The starting design was a 119-residue nanobody (VHH) modelled against a MoaD/ThiS family protein from Candidatus Lokiarchaeota.

Target sequence: MKEMNSITIELRIFANLRDILGFKITKLDITKGSTIRDLLFYIRDNFSAGADFIQNVLDSTGEKMLPYVKILINGRILMGSNLLKTEINEENSVIAIFPPVGGG

Starting nanobody: QVQLAETGGGLVQPGGARTLSCAASESLDNLIFAGWYRQAPGKPRELVAEILRSGVTRYGDSLKGRFTISRDNAANTVNLQMNNLAPEDTALYYCNAVFQIEGDLDEYWGQGTQVTVSS

Modelled complex:
Amino acid sequence: MKEMNSITIELRIFANLRDILGFKITKLDITKGSTIRDLLFYIRDNFSAGADFIQNVLDSTGEKMLPYVKILINGRILMGSNLLKTEINEENSVIAIFPPVGGG
Amino acid sequence: QVQLAETGGGLVQPGGARTLSCAASESLDNLIFAGWYRQAPGKPRELVAEILRSGVTRYGDSLKGRFTISRDNAANTVNLQMNNLAPEDTALYYCNAVFQIEGDLDEYWGQGTQVTVSS
């Protein structure tokens, strides 16, 4: 049952993250207003390969994205020093994550 | 299925220049971002340059000032101008692009084109 302030998002995973997580696309229920950082930690904590996933996206402190990681909300690339604080507020938002070095 | 085809590789003298071209089978109007990567033997693949839908470009740290990425909408290509080439630029160069087509977001890679700078 979906919680009252919950939204459903679609998570799209690219490159070597697909091998790490074992999927390309999944749907997640998250709290409305969750930040990108909150989403990344949710993935870290709720998937069996989450520890490997997070090491490919955030630095060892968990405070900064690794260089050249790209995160898109609804096709728009997030930019700037505060991108991890960007809130996800809309039902059916599509979040795409590209790691720093393309899988190949 | 989008296809990316790289051309422009080959043997070049130190200090020389090359333009690599990545021809896409899909209109660049649907492009989200594209880039050039390279991989030398025994080394990880590294970003050379990328260009976003907005026109913003970014370059690998050691490559700034020598390489320029651009797009040519008439030719439907993403191009990499490389100047002042040195032996350490020898690598297989790959084109990468992400397109959004009818709501589907997908990543594509070319087969790569070899650039060899004589020592």
């Amino acid at each position: 049952m979906k919680e009252m302030n919950s939204i459903t998002i679609e998570l799209r995973i690219f490159a070597n993250l697909r091998d790490i997580l074992g999927f390309k696309i999944t749907k997640l229920d998250i709290t409305k207003g969750s930040t990108i950082r909150d989403l990344l930690f949710y993935i870290r904590d709720n998937f069996s390969a989450g520890a490997d996933f997070i090491q490919n996206v955030l630095d060892s402190t968990g405070e900064k994205m690794l260089p050249y990681v790209k995160i898109l909300i609804n096709g728009r690339i997030l930019m700037g020093s505060n991108l991890l604080k960007t809130e996800i507020n809309e039902e059916n938002s599509v979040i795409a994550i590209f790691p720093p070095v393309g899988g190949g | 299925q989008v296809q990316l085809a790289e051309t422009g590789g080959g043997l070049v003298q130190p200090g020389g220049a090359r333009t690599l071209s990545c021809a896409a089978s899909e209109s660049l109007d649907n492009l989200i971002f594209a880039g050039w990567y390279r991989q030398a033997p025994g080394k990880p693949r590294e970003l050379v340059a990328e260009i976003l839908r907005s026109g913003v470009t970014r370059y690998g740290d050691s490559l700034k000032g020598r390489f320029t990425i651009s797009r040519d909408n008439a030719a439907n290509t993403v191009n990499l101008q490389m100047n002042n080439l040195a032996p350490e630029d020898t690598a297989l160069y790959y084109c990468n692009a992400v397109f959004q087509i009818e709501g589907d977001l997908d990543e594509y890679w070319g087969q790569g084109t070899q650039v060899t700078v004589s020592s």

Structures and outcomes alike were computed, with each effect on binding predicted from a modelled interface rather than measured. Residues are numbered sequentially along each chain, not by an antibody scheme.

The nanobody lay against the target's strands and neighbouring loops. From CDR1, F33 packed on target K70, I77 and F98. In CDR2, E50 formed a salt bridge with target K70, and L52 rested on target I77 and M79. In CDR3, V98 and E107 met target F98, L105 covered target F14 and L72, and the backbone of G103 hydrogen-bonded to target R12. In the framework, L47 lay on target Y68, W109 lay on target G102, and both R45 and W109 hydrogen-bonded to the backbone of the target's own G103.

Every substitution below was made in the nanobody. Each mutant was compared with the parent sequence, the best design up to that point.

## Mutant 1: I32W and R58Q

Together, I32W in CDR1 and R58Q in CDR2 were predicted to weaken binding greatly. I32 had only grazed target L72, G75 and I77, and R58 had grazed target K70. The mutant had no reliable pose. A rigid indole may have been hard to fit beside the target loop, though the glutamine could also have contributed.

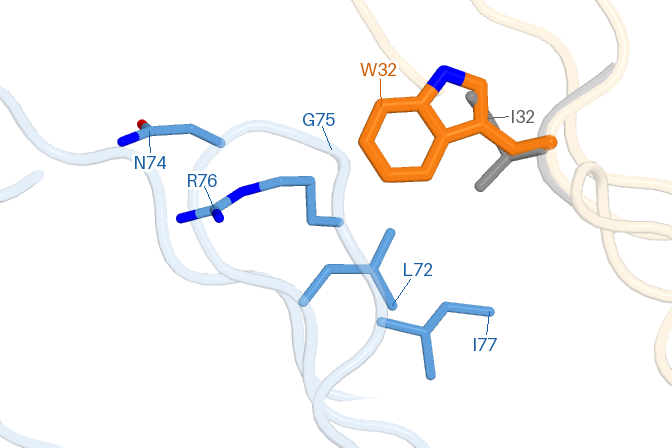
I32W overlaid on the parent pose near target L72, G75 and I77, with the old side chain in gray, the new one in orange and target residues in blue. In every panel, a dashed line is a polar contact in that particular model; some don't hold up in repeat predictions, and the text doesn't count them.

## Mutant 2: E50D and L105S

With E50D in CDR2 and L105S in CDR3, the modelled interface deteriorated sharply, leaving no dependable pose. Aspartate kept the charge of E50 but had less reach toward target K70. Serine removed most of the hydrocarbon that had covered target F14 and L72. Either loss could have been responsible.

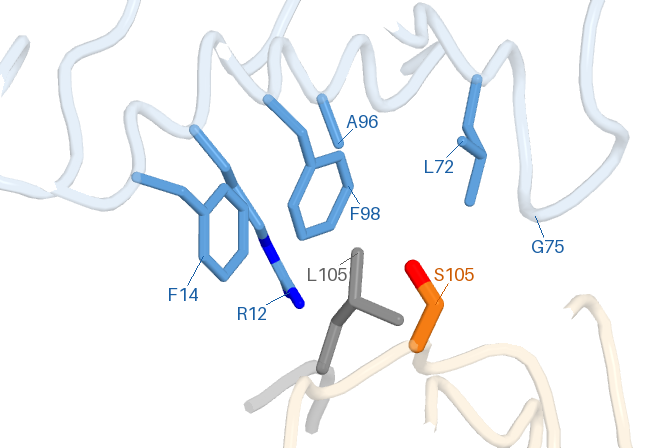
L105S beside target F14, L72 and F98.

## Mutant 3: R53D and R58N

The CDR2 pair R53D and R58N was predicted to strengthen binding. R53 had made no consistent contact, whereas D53 brushed target I77. N58 traded the arginine's slight contact with target K70 for packing on target Y68, and binder L105 gained packing on target F98. Removing positive charge probably suited a surface bearing K70 and R76. Both substitutions entered the parent sequence.

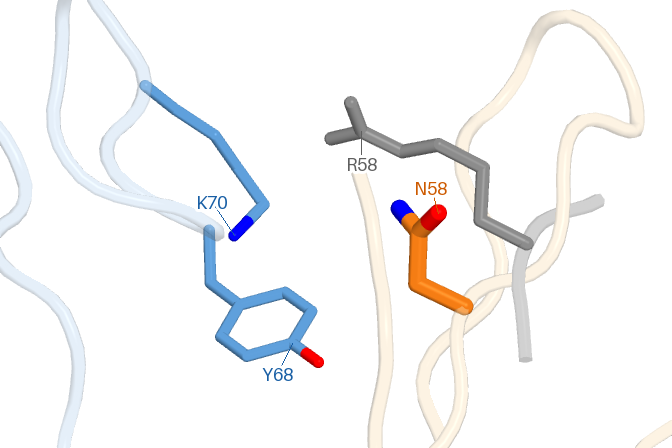
R58N with target Y68 and K70.

## Mutant 4: F33S and Y59D

A mutant carrying F33S in CDR1 and Y59D in CDR2 was predicted to bind far more weakly. F33 had spanned target K70, I77 and F98, a largely nonpolar patch that serine was probably too small to cover. Y59 had made a backbone hydrogen bond to target Y68, but without a trustworthy pose its fate was unknown.

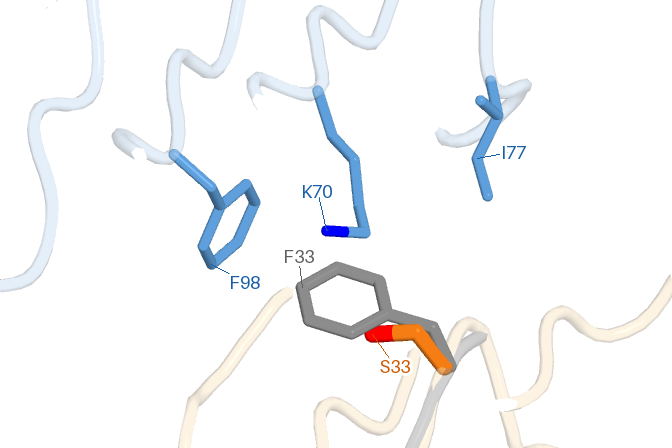
F33S overlaid on the parent pose, with target K70, I77 and F98.

## Mutant 5: N58D and D104S

For N58D in CDR2 with D104S in CDR3, the predicted effect was negative. Packing on target Y68 dwindled to a light touch at position 58, and binder L105 lost its packing on target F98. S104 skimmed target R12 much as D104 had. A charged carboxylate may have suited the tyrosine less than a neutral amide, or removing an acid near target R12 may have been costly.

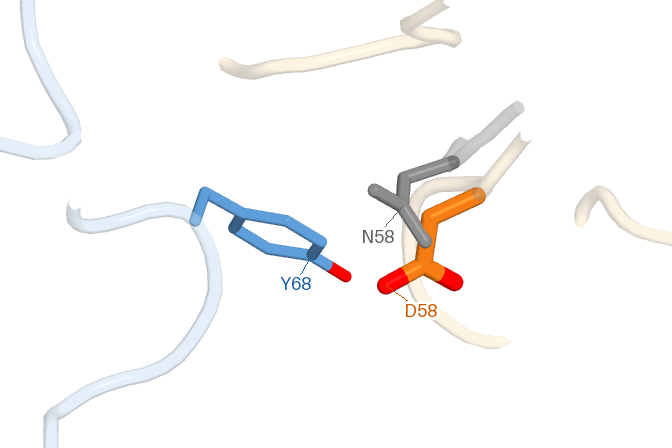
N58D next to target Y68.

## Mutant 6: E50Y and S54F

Introducing E50Y and S54F into CDR2 was predicted to weaken binding severely, and the pose became uncertain. Tyrosine could not replace the salt bridge to target K70. Phenylalanine added bulk where S54 had only just reached target M79, so crowding was also possible.

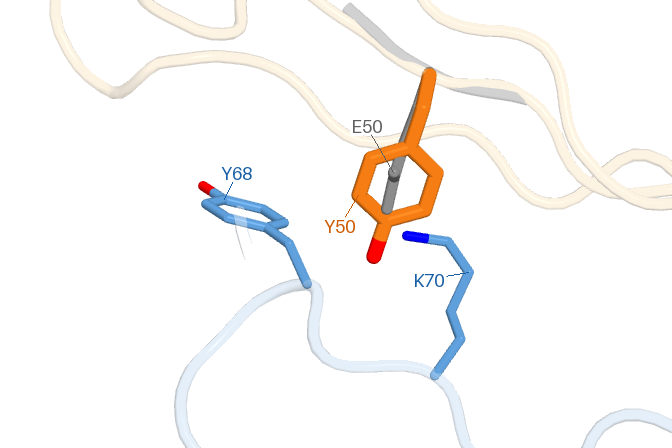
E50Y overlaid on the parent pose, with target Y68 and K70.

## Mutant 7: L52I and Q100P

The modelled interface deteriorated under L52I in CDR2 and Q100P in CDR3. Position 52 went from packing on target K70 and I77 to packing on I77 and M79. Proline lost the glutamine's faint contact with target N74 and G75, and may have constrained CDR3 unfavorably. A new salt bridge between binder D106 and target R18 was not enough to compensate.

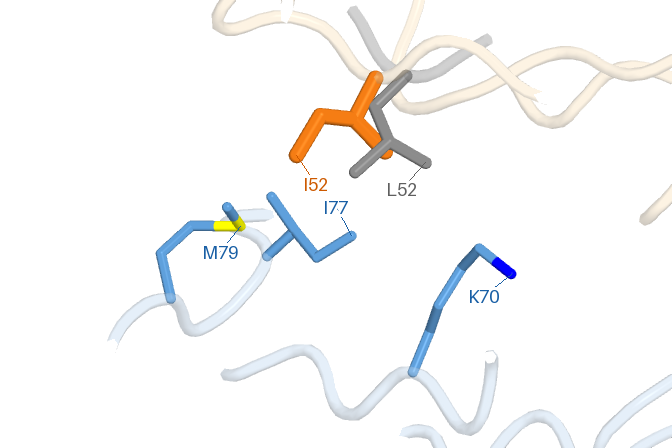
L52I among target K70, I77 and M79.

## Mutant 8: F33E and G103W

F33E in CDR1 and G103W in CDR3 had a strongly negative predicted effect, with no settled pose. Glutamate might have paired with target K70, but it brought charge to the nonpolar I77 and F98 where the ring had been. Tryptophan replaced a flexible glycine that lay lightly against target R12, possibly disturbing the loop.

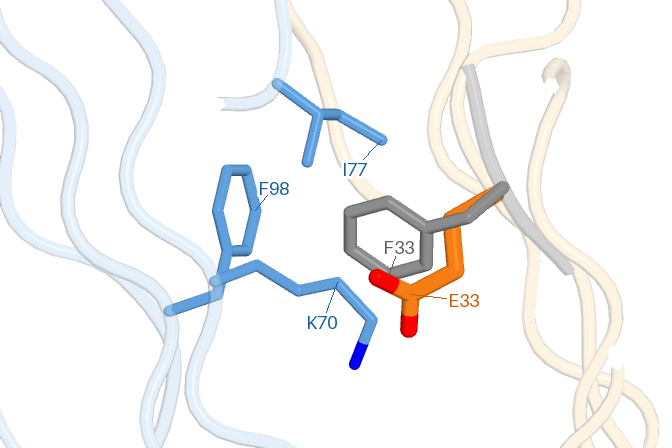
F33E overlaid on the parent pose, with target K70, I77 and F98.

## Mutant 9: F33E and S54M

When F33E was paired with S54M in CDR2, the mutant was predicted to bind much more weakly and lacked a credible pose. Methionine offered more nonpolar surface near target M79, to no apparent benefit. The shared result with mutant 8 pointed toward the loss of binder F33, although F33E was not tested alone.

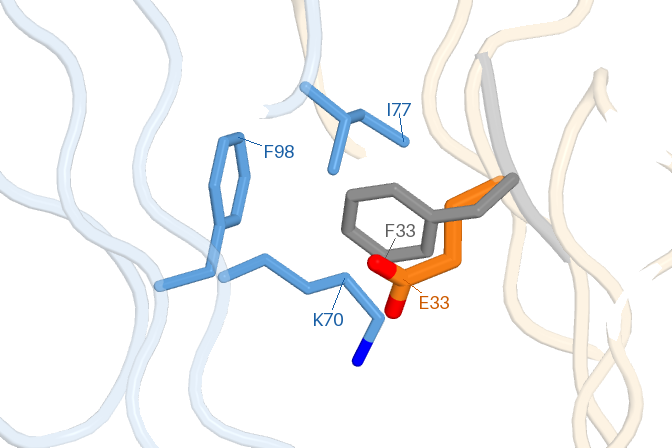
F33E at target K70, I77 and F98, laid onto the parent pose.

## Mutant 10: F33L and E50D

Combining F33L with E50D made the modelled interface deteriorate drastically, and no pose could be trusted. Both were conservative changes, as leucine stayed hydrophobic and aspartate stayed acidic. Yet both shrank side chains that had met target K70, suggesting that shape and reach mattered here as well as chemical class.

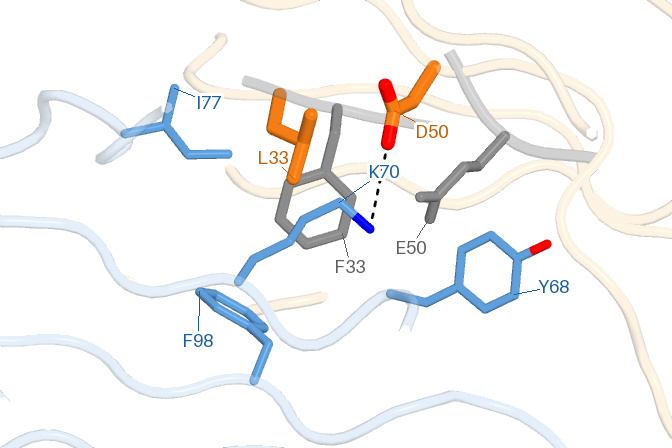
F33L and E50D with target Y68, K70, I77 and F98.

## Mutant 11: E50A and S54Y

The predicted effect of E50A and S54Y was heavily negative. Alanine removed the acid that had paired with target K70, while tyrosine put a ring at the marginal contact with target M79. The pose was too uncertain to show which mattered more.

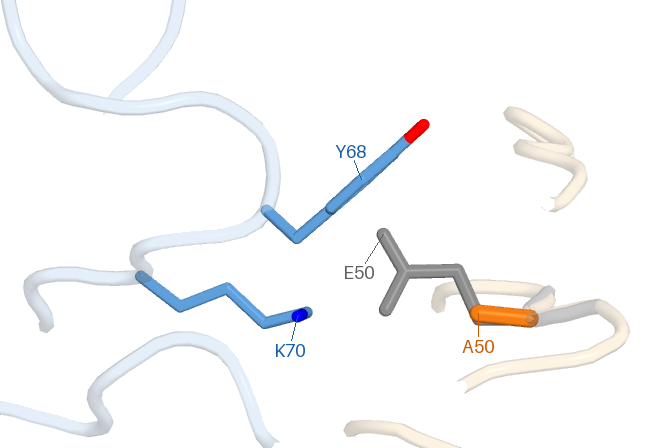
E50A overlaid on the parent pose, with target Y68 and K70.

## Mutant 12: L52M and L105D

L52M in CDR2 together with L105D in CDR3 was predicted to weaken binding substantially, with no reliable pose. Methionine kept the nonpolar character of L52, which had lain on target K70 and I77. Aspartate was the likelier cause, since burying a charge against target F14, L72 and F98 would mean stripping away its water.

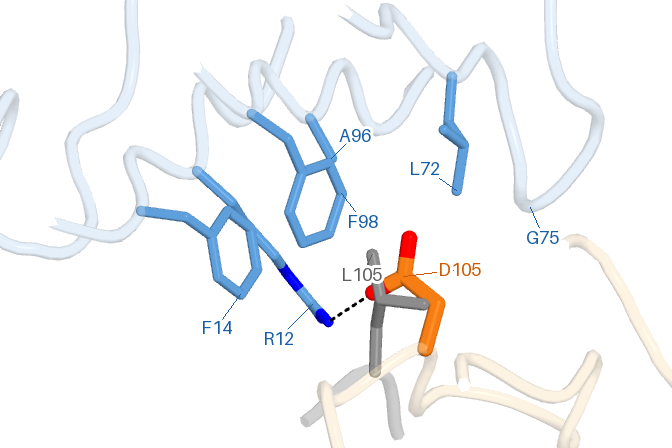
L105D beside target F14, L72 and F98.

## Mutant 13: F33E and E50L

With F33E and E50L, the nanobody was predicted to bind far more weakly and found no convincing pose. The pair moved the acid to where the ring had covered target I77 and F98, and put a hydrophobe in place of target K70's salt-bridge partner. The two roles did not appear interchangeable.

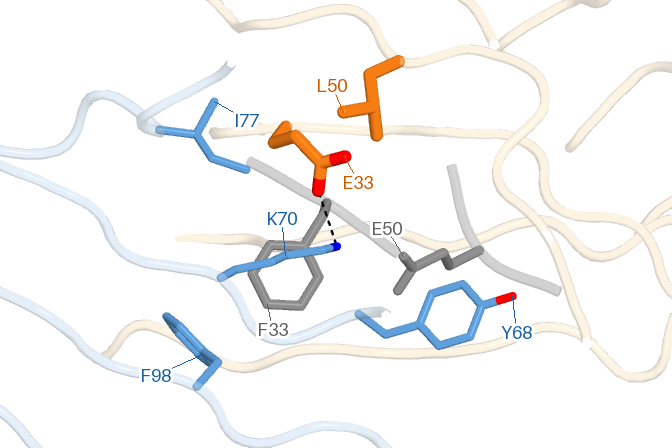
F33E and E50L with target Y68, K70, I77 and F98.

## Mutant 14: I32V and G103S

After I32V in CDR1 and G103S in CDR3, the modelled interface improved. I32 by then packed on target L72 and I77, and the smaller valine kept both contacts. S103 made a backbone hydrogen bond to target R12, which the parent's glycine only brushed. Serine may have steadied the loop in a shape that favored this bond. Both substitutions were carried forward.

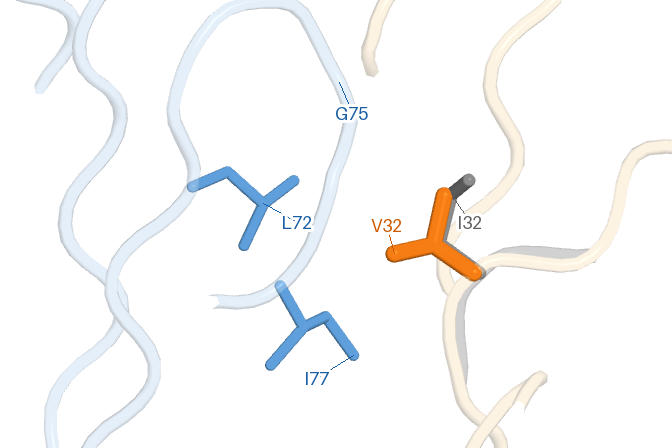
I32V against target L72, G75 and I77.

## Mutant 15: L52D, Y59R and V98I

The combination of L52D and Y59R in CDR2 with V98I in CDR3 was predicted to weaken binding. The pose shifted. D52 kept target M79 but lost K70 and I77, and R59 lost the backbone hydrogen bond to target Y68. I98 packed on target K70 as well as F98.

Elsewhere, binder R45 and E50 gained packing on target Y68 and M79 respectively, and binder N96 hydrogen-bonded to target K70. However, binder V32, F33 and L47 came away from target I77, F98 and Y68 respectively. The new contacts apparently did not repay the lost hydrophobic packing.

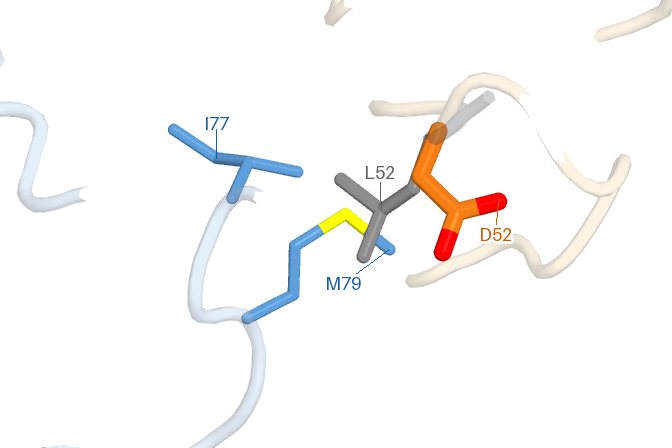
L52D near target I77 and M79, with the parent nanobody laid onto the mutant's pose.

## Mutant 16: E50I and N58D

For E50I and N58D in CDR2, the predicted effect was strongly negative and the pose undetermined. Isoleucine could not form the salt bridge to target K70. Aspartate replaced the amide that had packed on target Y68, and supplying an acid there did not rescue the design.

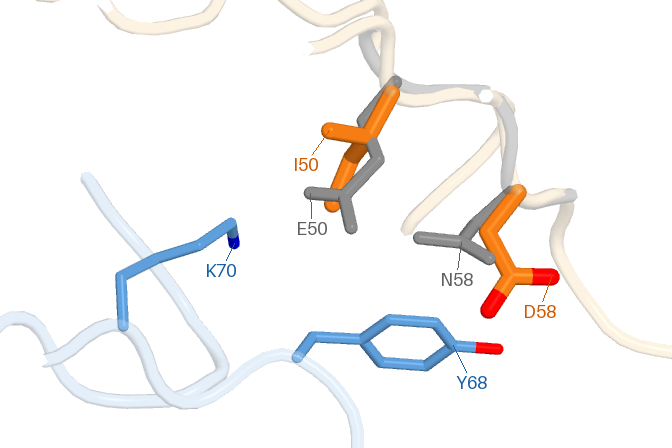
E50I and N58D overlaid on the parent pose, with target Y68 and K70.

## Mutant 17: V32Q and E107Y

V32Q in CDR1 with E107Y in CDR3 was predicted to bind much more weakly. Q32 kept the packing on target L72 but lost I77. Y107 packed on target F98 and V101, whereas E107 had only skirted target A15, G102 and G103. These contacts did not account for so large a decline.

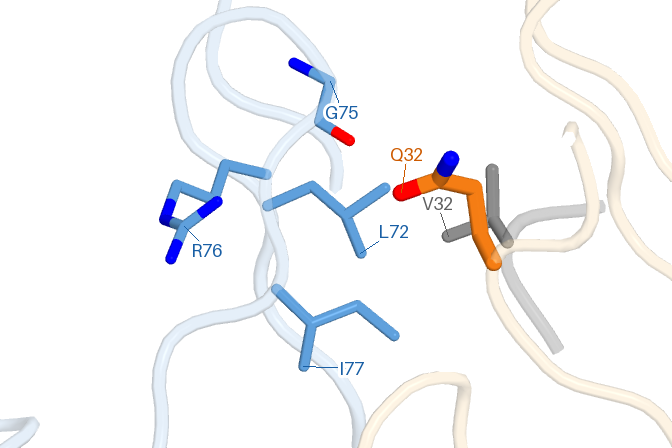
V32Q with target L72, G75, R76 and I77.

## Mutant 18: V32R, Y59T and E107D

Across CDR1, CDR2 and CDR3, V32R, Y59T and E107D had a positive predicted effect. R32 kept target L72 and hydrogen-bonded to the backbone of target G75, although it lost I77 and approached the like-charged R76. T59 gave up the backbone hydrogen bond to target Y68 and only grazed it. D107 lightly touched target F14, R18 and F98, while binder D106 gained a salt bridge with target R18.

The new polar contacts plausibly outweighed the losses, but no single substitution could be credited. All three joined the parent sequence.

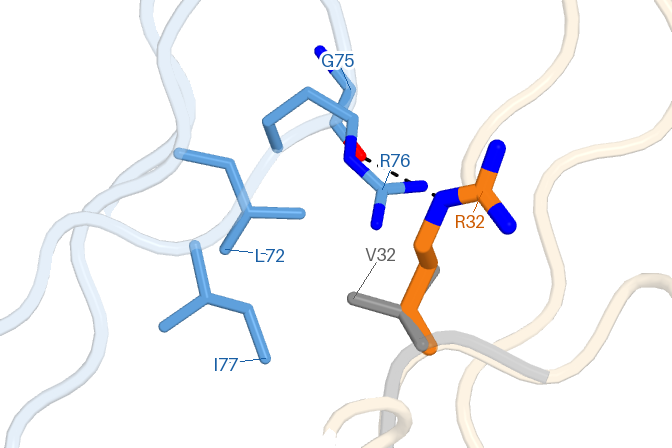
V32R with target L72, G75, R76 and I77.

## Mutant 19: L52K and V98I

With L52K in CDR2 and V98I in CDR3, the modelled interface deteriorated greatly and no firm pose emerged. L52 had packed on target K70, I77 and M79, so lysine probably brought an unwelcome positive charge to a nonpolar patch beside another lysine. Isoleucine also enlarged the side chain facing target F98.

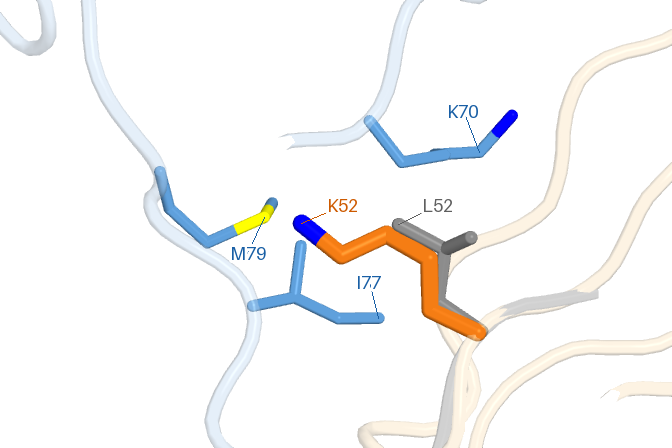
L52K overlaid on the parent pose, with target K70, I77 and M79.

## The resulting design

Mutant 18 was the best design overall. It differed from the start by I32R, R53D, R58N, Y59T, G103S and E107D, and was predicted to bind far more tightly, with a confidently modelled interface.

Final nanobody: QVQLAETGGGLVQPGGARTLSCAASESLDNLRFAGWYRQAPGKPRELVAEILDSGVTNTGDSLKGRFTISRDNAANTVNLQMNNLAPEDTALYYCNAVFQIESDLDDYWGQGTQVTVSS

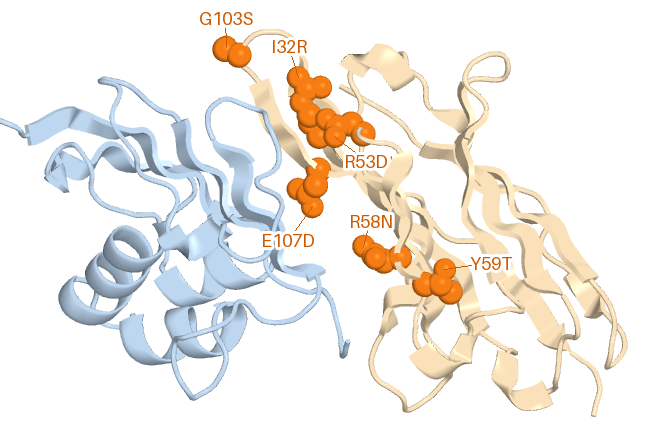
The whole final complex, with the target in pale blue, the nanobody in pale orange and side chains that differ from the start as orange spheres.

## What the target wanted from a binder

The predictions favored a hydrophobic centre with a well-placed acid. That meant phenylalanine at binder position 33 over target K70, I77 and F98, and glutamate at 50 paired with target K70. Leucines at 52 and 105 covered the target's I77/M79 and F14/L72/F98 patches, and valine at 98 met target F98. In the framework, L47 packed on target Y68, and Y37 and W109 on target V101.

Around this centre, the favored design made polar contacts. Binder D53 and D106 paired with target R76 and R18, R32 reached the backbone of target G75, and the backbone of S103 bonded to target R12. Neutral asparagine was preferred at 58.

The predictions argued against replacing binder F33 or E50, even conservatively, and against charge at 52 or small polar residues at 105. Large aromatics at 32, 54, 103 and 107 also appeared only in much poorer mutants. Because substitutions always came in combination, these preferences remained inferences, best supported at positions 33 and 50, where every mutant tried lost a reliable pose.